# Mutating an antibody Fv against a plant cysteine proteinase inhibitor

The target is a cysteine proteinase inhibitor from Mesangiospermae: MAMIGGISQVEGSQNSATIDRLAHFAVDEHNKKENAVLEFVKVVNVKQQVVSGMLYYITLEAKDGEKNKVYETKVWVKPWLDFKEIQEFKLIGDAPYAAPS

The starting Fv, numbered sequentially along its heavy (H:) and light (L:) chains, is: VH: EVQLVESGGGLVQPGGSLRLSCAASGFTLSNYAMNWVRQAPGKGLEWVGEIFQISKKTTTHYAESVKGRFTISRDDSKNSLYLQMNSLKTEDTAVYYCARLGGGIENFNDPDNQEGPWGQGTTVTVSS VL: DIVMTQTPLSLSVTPGQPASISCKSSQSLLWDDDPVFLNWVLQKPGQSPQRLIYEVSKRASGVPDRFSGSGSGTDFTLKISRVEAEDVGVYYCMQLYGPYTFGQGTKLEIK

The two are predicted to dock like this:
């Protein structure tokens, strides 16, 4: 059943250039904030919600040292202001050893 | 079962203040972007402002016509939304609706999760 | 602010006939090439507004199949394939790309 309403699954969005840029932005901002050195690998999943602008819920894979890990982050975009900001960035588990959620 | 009920409208003089309330039932208000929309007599709809929470941060946005005069707040313990209106002008005369225009993050499979309901409205009259 | 312009502002339709309402925005509502920032709202006589169409073309729960939305960028259309008496009211388009704004409304009447 297709998601409708506040949060929807974005079809084909794992490969979107815009979503990749937002995911990379989130990793970079997390690195700056936490003095970390995560290396963005790929988007795993994305959902979105129209609020004042767009709120993206991105599940991404990033390399932490020699291990690939899965993270969840929220990115708020106000397209009329050319504004984006991460709202949350959290570790979910190891990849590929993390169970699918 | 999802319901919004506005109250607190009335007659007020220009320059006065009034506080509107919106009681929500059937959903957790803090999980959604909540909006105030107004309609002047015989006119169309005009957005007033929005309040939502991302993680631990509450954010508000306002239409330029009310910025600096109106403040949206909520009380999560009462599941209620408020509109504080200060420095009222005659052009603020309208029916005020609270509305869930954006969706929440709960109940992903609920087709009603993205928008609605609207309240019944409460009337504010600003007149000398 | 993004100005939403509806045409016509008033429409009188024989029952069973189609109706079409245009909504044009003063700037593109596209972000990431997805047309998601346009809703349609119906206000029936003496009632509060109610949802009709969201994300340009998706019908809200309980909205009959005779309602359809389309468009992208700056040009959007609401169509009613066969107007019924219960469809009377004022139809508003609404953009959610920036600070929300509504069109002027289109009053639909039965003749």
């Amino acid at each position: 059943m297709a998601m409708i309403g506040g949060i929807s699954q974005v079809e084909g969005s794992q490969n979107s250039a815009t979503i990749d840029r937002l995911a990379h932005f989130a990793v970079d901002e997390h690195n700056k904030k936490e003095n970390a050195v995560l290396e963005f690998v790929k988007v795993v999943n994305v959902k979105q919600q129209v609020v004042s602008g767009m709120l993206y819920y991105i599940t991404l894979e990033a390399k932490d040292g020699e291990k690939n890990k899965v993270y969840e982050t929220k990115v708020w975009v106000k397209p009329w202001l050319d504004f984006k900001e991460i709202q949350e960035f959290k570790l979910i588990g190891d990849a590929p050893y993390a169970a699918p959620s | 079962e999802v319901q919004l009920v506005e109250s607190g409208g009335g007659l007020v003089q220009p320059g006065g203040s009034l506080r509107l309330s919106c009681a929500a039932s059937g959903f957790t208000l803090s999980n959604y972007a909540m909006n105030w929309v107004r309609q002047a007599p015989g006119k169309g709809l005009e957005w007033v402002g929005e309040i939502f929470q991302i993680s631990k941060k509450t954010t508000t946005h306002y239409a330029e016509s009310v910025k600096g005069r109106f403040t949206i707040s909520r009380d999560d313990s009462k599941n209620s939304l408020y509109l504080q209106m200060n420095s009222l002008k005659t052009e603020d005369t309208a029916v005020y609706y609270c509305a869930r225009l954006g969706g929440g993050i709960e109940n992903f499979n609920d087709p009603d999760n993205q928008e609605g309901p609207w309240g019944q409205g409460t009337t504010v009259t600003v007149s000398s | 602010d993004i100005v939403m312009t509806q045409t016509p502002l008033s429409l009188s339709v024989t029952p069973g006939q189609p109706a079409s309402i245009s909504c044009k925005s003063s700037q593109s509502l596209l972000w990431d090439d997805d047309p998601v920032f346009l809703n349609w709202v119906l206000q029936k006589p003496g009632q509060s507004p109610q949802r009709l169409i969201y994300e340009v073309s998706k019908r809200a729960s309980g909205v009959p199949d005779r309602f359809s939305g389309s468009g992208s960028g700056t040009d959007f259309t609401l169509k009613i394939s066969r107007v019924e008496a219960e469809d009377v009211g004022v139809y508003y388009c609404m953009q959610l790309y920036g600070p929300y704004t509504f069109g002027q409304g289109t009053k639909l009447e039965i003749k």

Every structure and every effect on binding described here is a computational prediction, not a measurement.

## CDR-H3 and the light-chain loops

Round 1 combines H:N109D and L:V36N. H:N109 has no stable target contact, while L:V36 grazes Q48, V50 and M54 (target residues carry no prefix). The pair is predicted to be tolerated, without benefit, so the starting Fv remains the parent sequence. The pose shifts and L:W31 meets T18, but neither new residue engages the target, suggesting that these positions contribute little here.

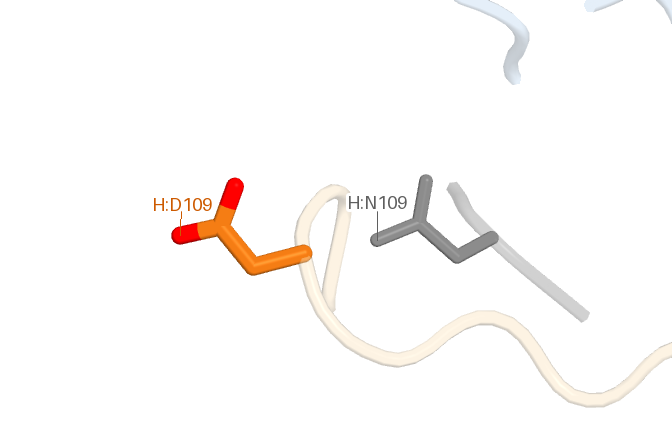
H:N109D, with the old binder overlaid on the new pose, the old side chain gray and the new one orange; target residues, otherwise blue, are too distant to appear. Each close-up shows one of several predicted models, with close polar atoms joined by dashes; some don't hold up in repeat predictions, and the text doesn't count them.

Round 2 makes L:P99L in CDR-L3, where the proline rests against W80. Predicted binding is about the same, and the parent sequence stays. Leucine only brushes W80, so close packing at this spot may be dispensable.

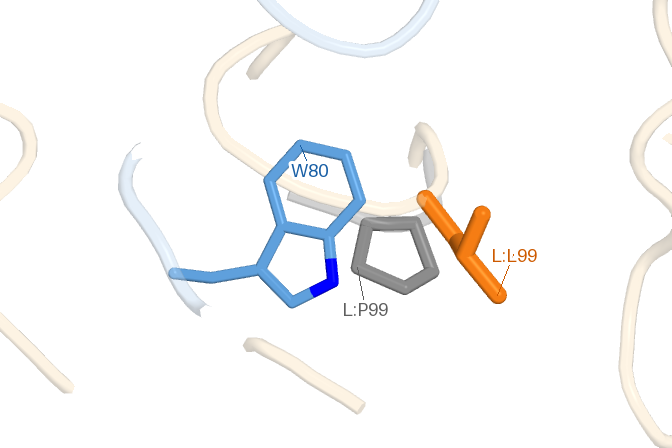
L:P99L beside target W80.

Round 3 pairs H:N109D, at that same unengaged position, with L:D32E in CDR-L1. L:D32 hydrogen-bonds to S16 and T18 and lies against T18. The variant matches the parent sequence in silico and is set aside. The longer glutamate keeps the T18 packing but trades the hydrogen bonds for a salt bridge with R21, plausibly an even exchange. H:D109 grazes M1, H:F108 gains K47, and L:W31 packs against Y56.

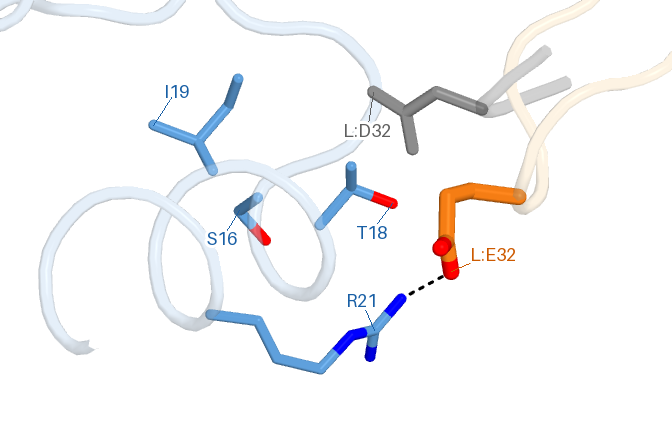
L:D32E with target S16, T18, I19 and R21.

Round 4 introduces H:F108V and H:N109W in CDR-H3. Of the old residues, only the phenylalanine makes contact, against I7. The mutations are predicted to be neutral and are not kept. In a shifted pose, valine loses the target, tryptophan skims K47, and L:W31 gains T18. Even a large aromatic apparently finds little to grip at H:109.

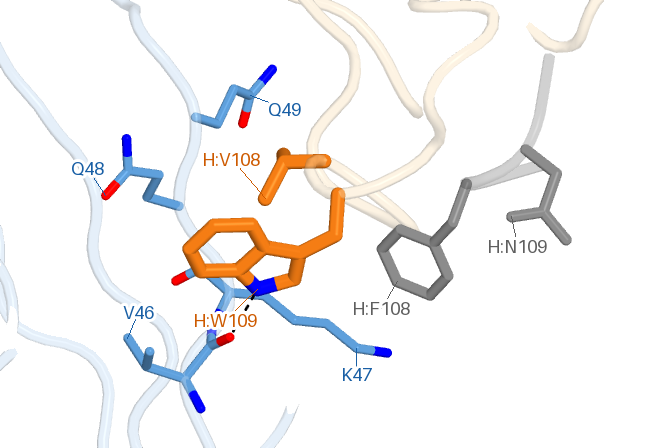
H:F108V and H:N109W near target V46, K47, Q48 and Q49, with the old binder overlaid on the new pose.

## Around W76 and V51

Round 5 tests H:T59E in CDR-H2, where threonine leans on W76. The variant is expected to be an equivalent binder, leaving the parent sequence unchanged. Glutamate still packs against W76, probably through its methylene groups. The pose moves, L:W31 gains T18, and H:S55 loses its hydrogen bond to E88.

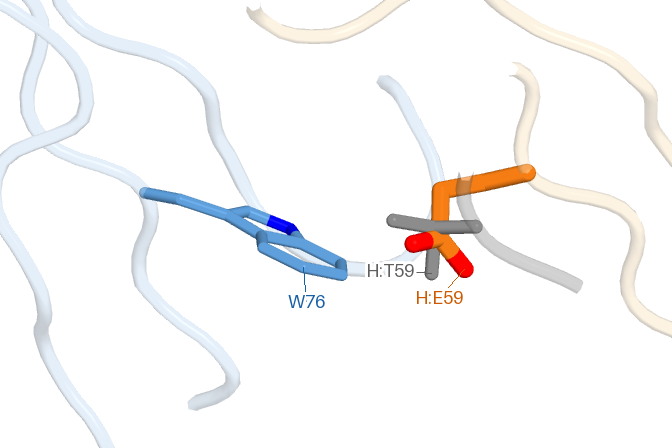
H:T59E beside target W76.

Round 6 combines L:Y54F, at a framework position without target contact, and L:Y100T in CDR-L3. L:Y100 sits against V51 and hydrogen-bonds to its backbone. Together they are predicted to be tolerated, and neither is retained. Both new residues lack stable contacts, and H:H61 stops packing against S52 as the pose shifts. The tyrosine's hold on V51 seems nonessential.

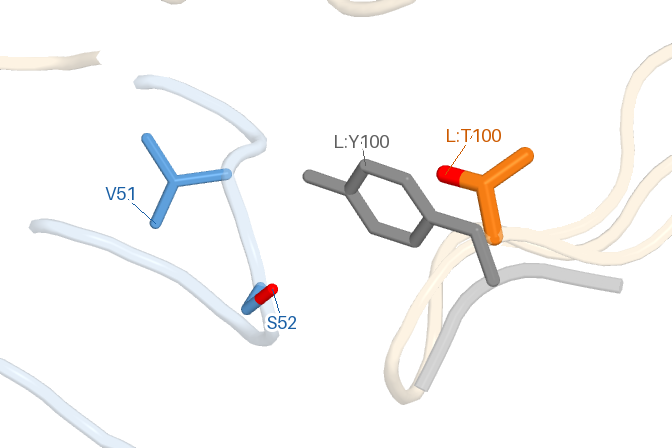
L:Y100T with target V51 and S52.

## The Q48 strand and neighboring loops

Round 7 brings H:N31D in CDR-H1 together with H:F108H. The asparagine has no lasting contact, and the phenylalanine rests on I7. This pair is predicted to boost binding, and both mutations enter the parent sequence. H:D31 only grazes Q49 and H:H108 has no stable partner, so the contacts do not explain the gain, and neither mutation can be credited alone.

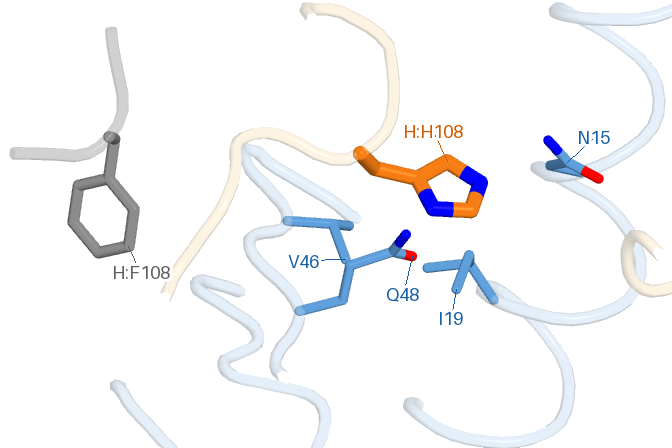
H:F108H near target N15, I19, V46 and Q48, with the old binder overlaid on the new pose.

Round 8 makes L:Y100N, replacing the tyrosine that packs against V51 and bonds to its backbone. Binding is predicted to hold level, so the parent sequence stays. Asparagine just reaches V51 and S52. In the adjusted pose, H:A33 gains V51, H:F52 gains L55, H:E50 moves its packing from V51 to S52, and H:H61 releases S52. These rearrangements may offset one another.

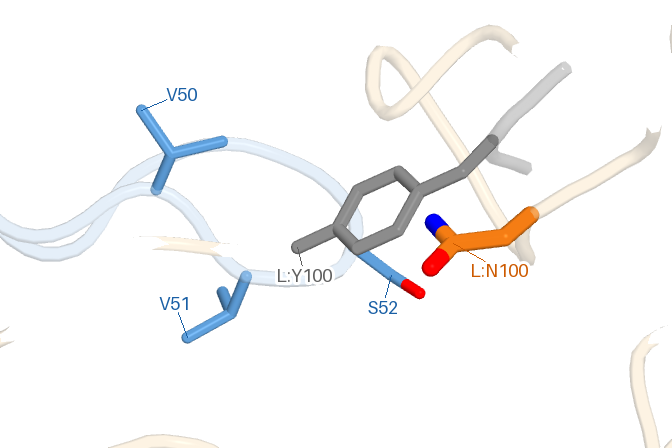
L:Y100N with target V50, V51 and S52.

Round 9 reverses a CDR-H3 charge with H:E106K. The glutamate makes only glancing contact with K47 and Q48. The variant outperforms the parent sequence in silico and replaces it. With a shift in pose, lysine packs along Q48, their backbones hydrogen-bond, and H:N109 bonds to the backbone of Q14. No new salt bridge appears, so the benefit likely comes from better seating of the loop along the strand.

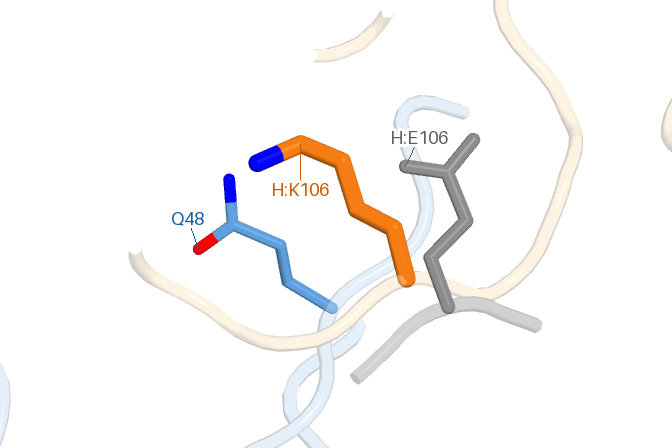
H:E106K beside target Q48.

Round 10 combines H:G103L with L:P99L. The CDR-H3 glycine lightly touches Q49 and V50, and the proline lies against W80. The result is expected to be a weaker binder and is dropped. H:L103 adds no real packing, while L:L99 merely brushes S52 and W80. Because L:P99L is tolerated in round 2, suspicion falls on the lost glycine, whose size or flexibility may matter, though that mutation is not tested alone.

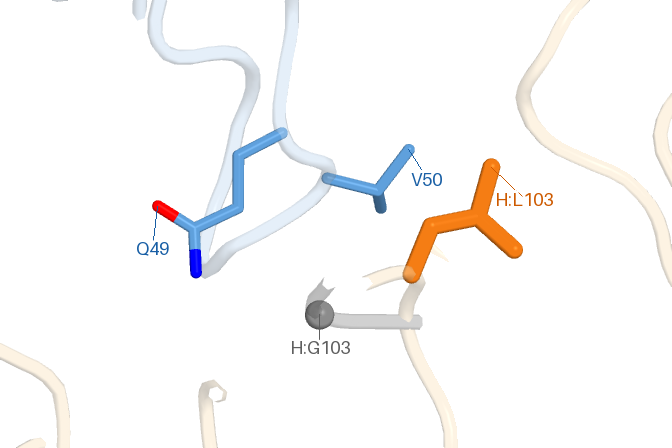
H:G103L with target Q49 and V50.

Round 11 tries H:N109I, at an asparagine now bonded to the Q14 backbone. The mutation is predicted to diminish binding and is discarded. Isoleucine has no stable contact, and the pose shifts. Although L:F37 gains V50, H:I105 leaves K47, H:K106 loses its backbone bond to Q48, and H:H108 loses the packing it has acquired on I19. Position H:109 accepts aspartate and tryptophan in earlier rounds, when it is unengaged; now its polar side chain seems to help anchor the loop.

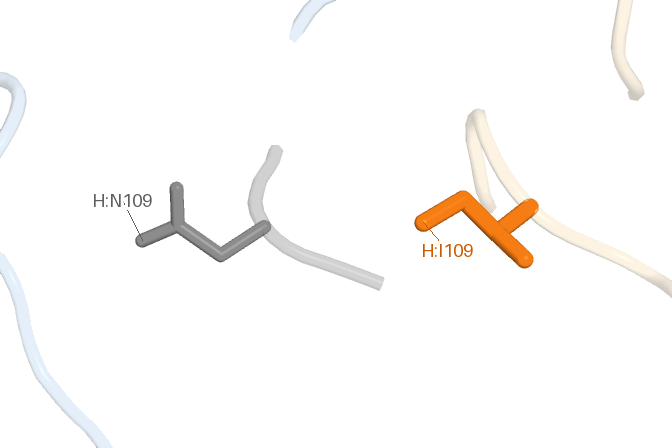
H:N109I, with the old binder overlaid on the new pose and no target residue near enough to show.

Round 12 pairs H:G104A with L:Y97V. The glycine skims Q48 and Q49, and the CDR-L3 tyrosine packs against P79 and W80. The variant is predicted to bind worse, and the parent sequence stands. Alanine keeps the light contacts. Valine retains P79 and forms a backbone hydrogen bond with G53, but loses W80. Elsewhere, H:T59 gains W76 and L:F37 gains V50, while H:N109 releases Q14. Lost aromatic packing or a disturbed CDR-H3 could each be responsible.

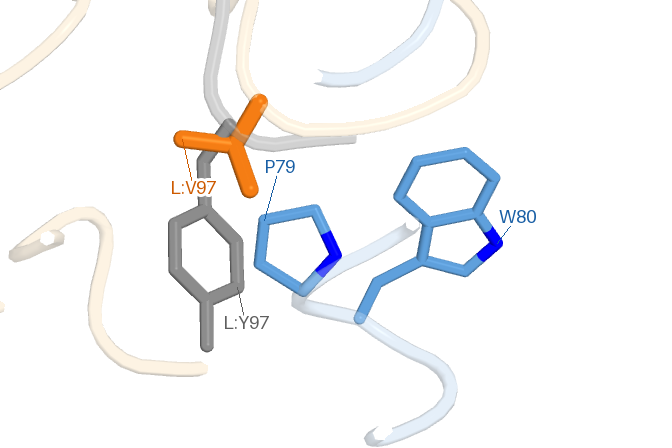
L:Y97V with target P79 and W80.

Round 13 makes H:K106G and L:Y100L. The lysine holds Q48 by packing and a backbone bond, and the tyrosine bonds to the V51 backbone. The combination underperforms in silico and is not kept. Glycine preserves the backbone bond but not the packing, and leucine has no stable contact. As the pose shifts, H:H108 leaves I19 and packing around V50 to S52 rearranges. Since other L:Y100 replacements are tolerated, the missing lysine side chain is the likelier cause, although this round cannot separate the two.

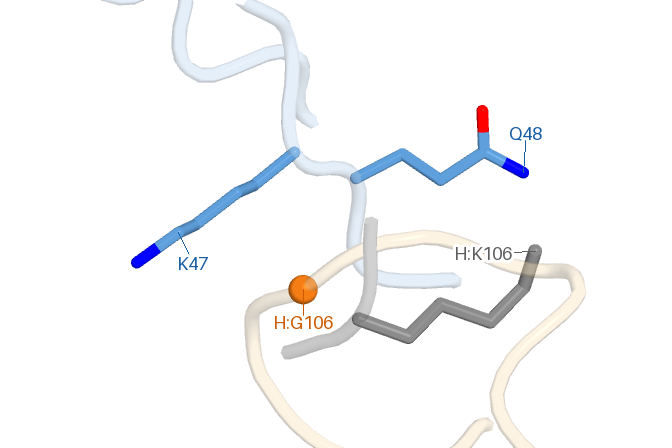
H:K106G with target K47 and Q48.

## Around S52, M54 and W80

Round 14 combines H:E50L in CDR-H2 with L:P35W in CDR-L1. The glutamate packs against V51 and bonds to the S52 backbone, whereas the proline has no stable contact. The pair is predicted to be advantageous, and both mutations join the parent sequence. Leucine rests against S52, and tryptophan covers V50 and M54. H:T59 gains W76, L:F37 gains P79, and H:H61 moves from W76 to W80. Covering a hydrophobic patch and removing a possibly buried charge could both help, but their shares are unknown.

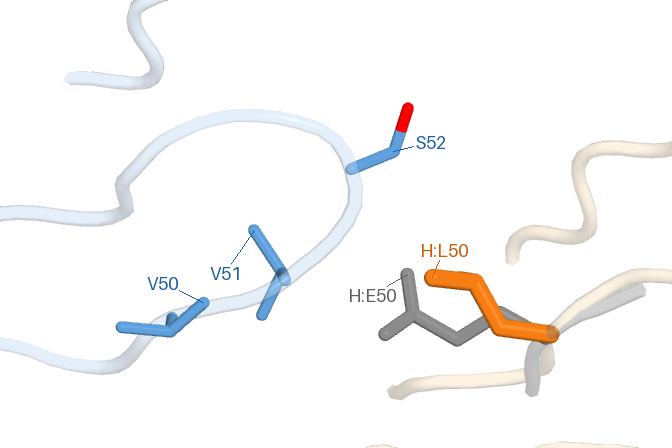
H:E50L with target V50, V51 and S52.

Round 15 tests L:G98S, at a CDR-L3 glycine that grazes W80. The mutation is predicted to be damaging and is left out. Serine packs against W80, but the pose shifts, H:H61 loses W80, and H:K106 stops packing along Q48. The added side chain seems to gain a local contact at the expense of the wider fit.

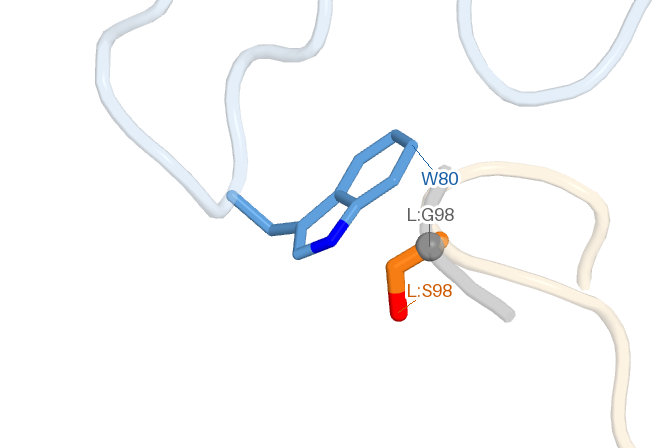
L:G98S beside target W80.

## The whole interface

The best design carries H:N31D, H:E50L, H:E106K, H:F108H and L:P35W. It is predicted to bind far better than the starting Fv, with moderate confidence in the modelled interface.

Its sequence is: VH: EVQLVESGGGLVQPGGSLRLSCAASGFTLSDYAMNWVRQAPGKGLEWVGLIFQISKKTTTHYAESVKGRFTISRDDSKNSLYLQMNSLKTEDTAVYYCARLGGGIKNHNDPDNQEGPWGQGTTVTVSS VL: DIVMTQTPLSLSVTPGQPASISCKSSQSLLWDDDWVFLNWVLQKPGQSPQRLIYEVSKRASGVPDRFSGSGSGTDFTLKISRVEAEDVGVYYCMQLYGPYTFGQGTKLEIK

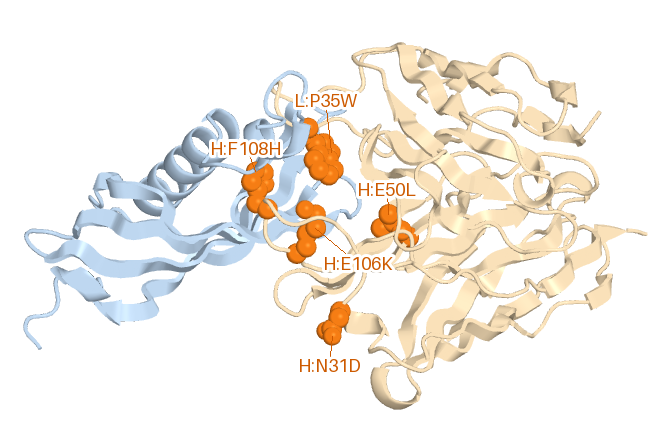
The final complex, with the target pale blue, the binder pale orange, and side chains that differ from the start as orange spheres.

The predictions favor a CDR-H3 seated along the target strand from V46 to Q49. H:K106 and H:H108 pair their backbones with Q48 and V46, respectively, while their side chains pack against Q48 and I19, and hydrophobic H:I105 rests on K47, Q49 and Y57. Once the loop sits this way, asparagine is preferred to isoleucine at H:109.

They also favor aromatic and aliphatic side chains around the target's V51 and W80 loops: L:W35 on V50 and M54, H:L50 on S52, H:F52 and H:I54 on W76, L:W31 on V77 and P79, and L:Y97 on P79 and W80. Polar partners complete the modelled site, with acidic L:D32 at T18 and R21, H:S55 at K74 and E88, and basic L:K58 at E11.

H:T59, L:P99 and L:Y100 appear to allow some substitution. The predictions argue against adding a side chain at L:G98 and, less certainly because those mutations come in pairs, against enlarging H:G103 or H:G104 and shrinking H:K106 or L:Y97.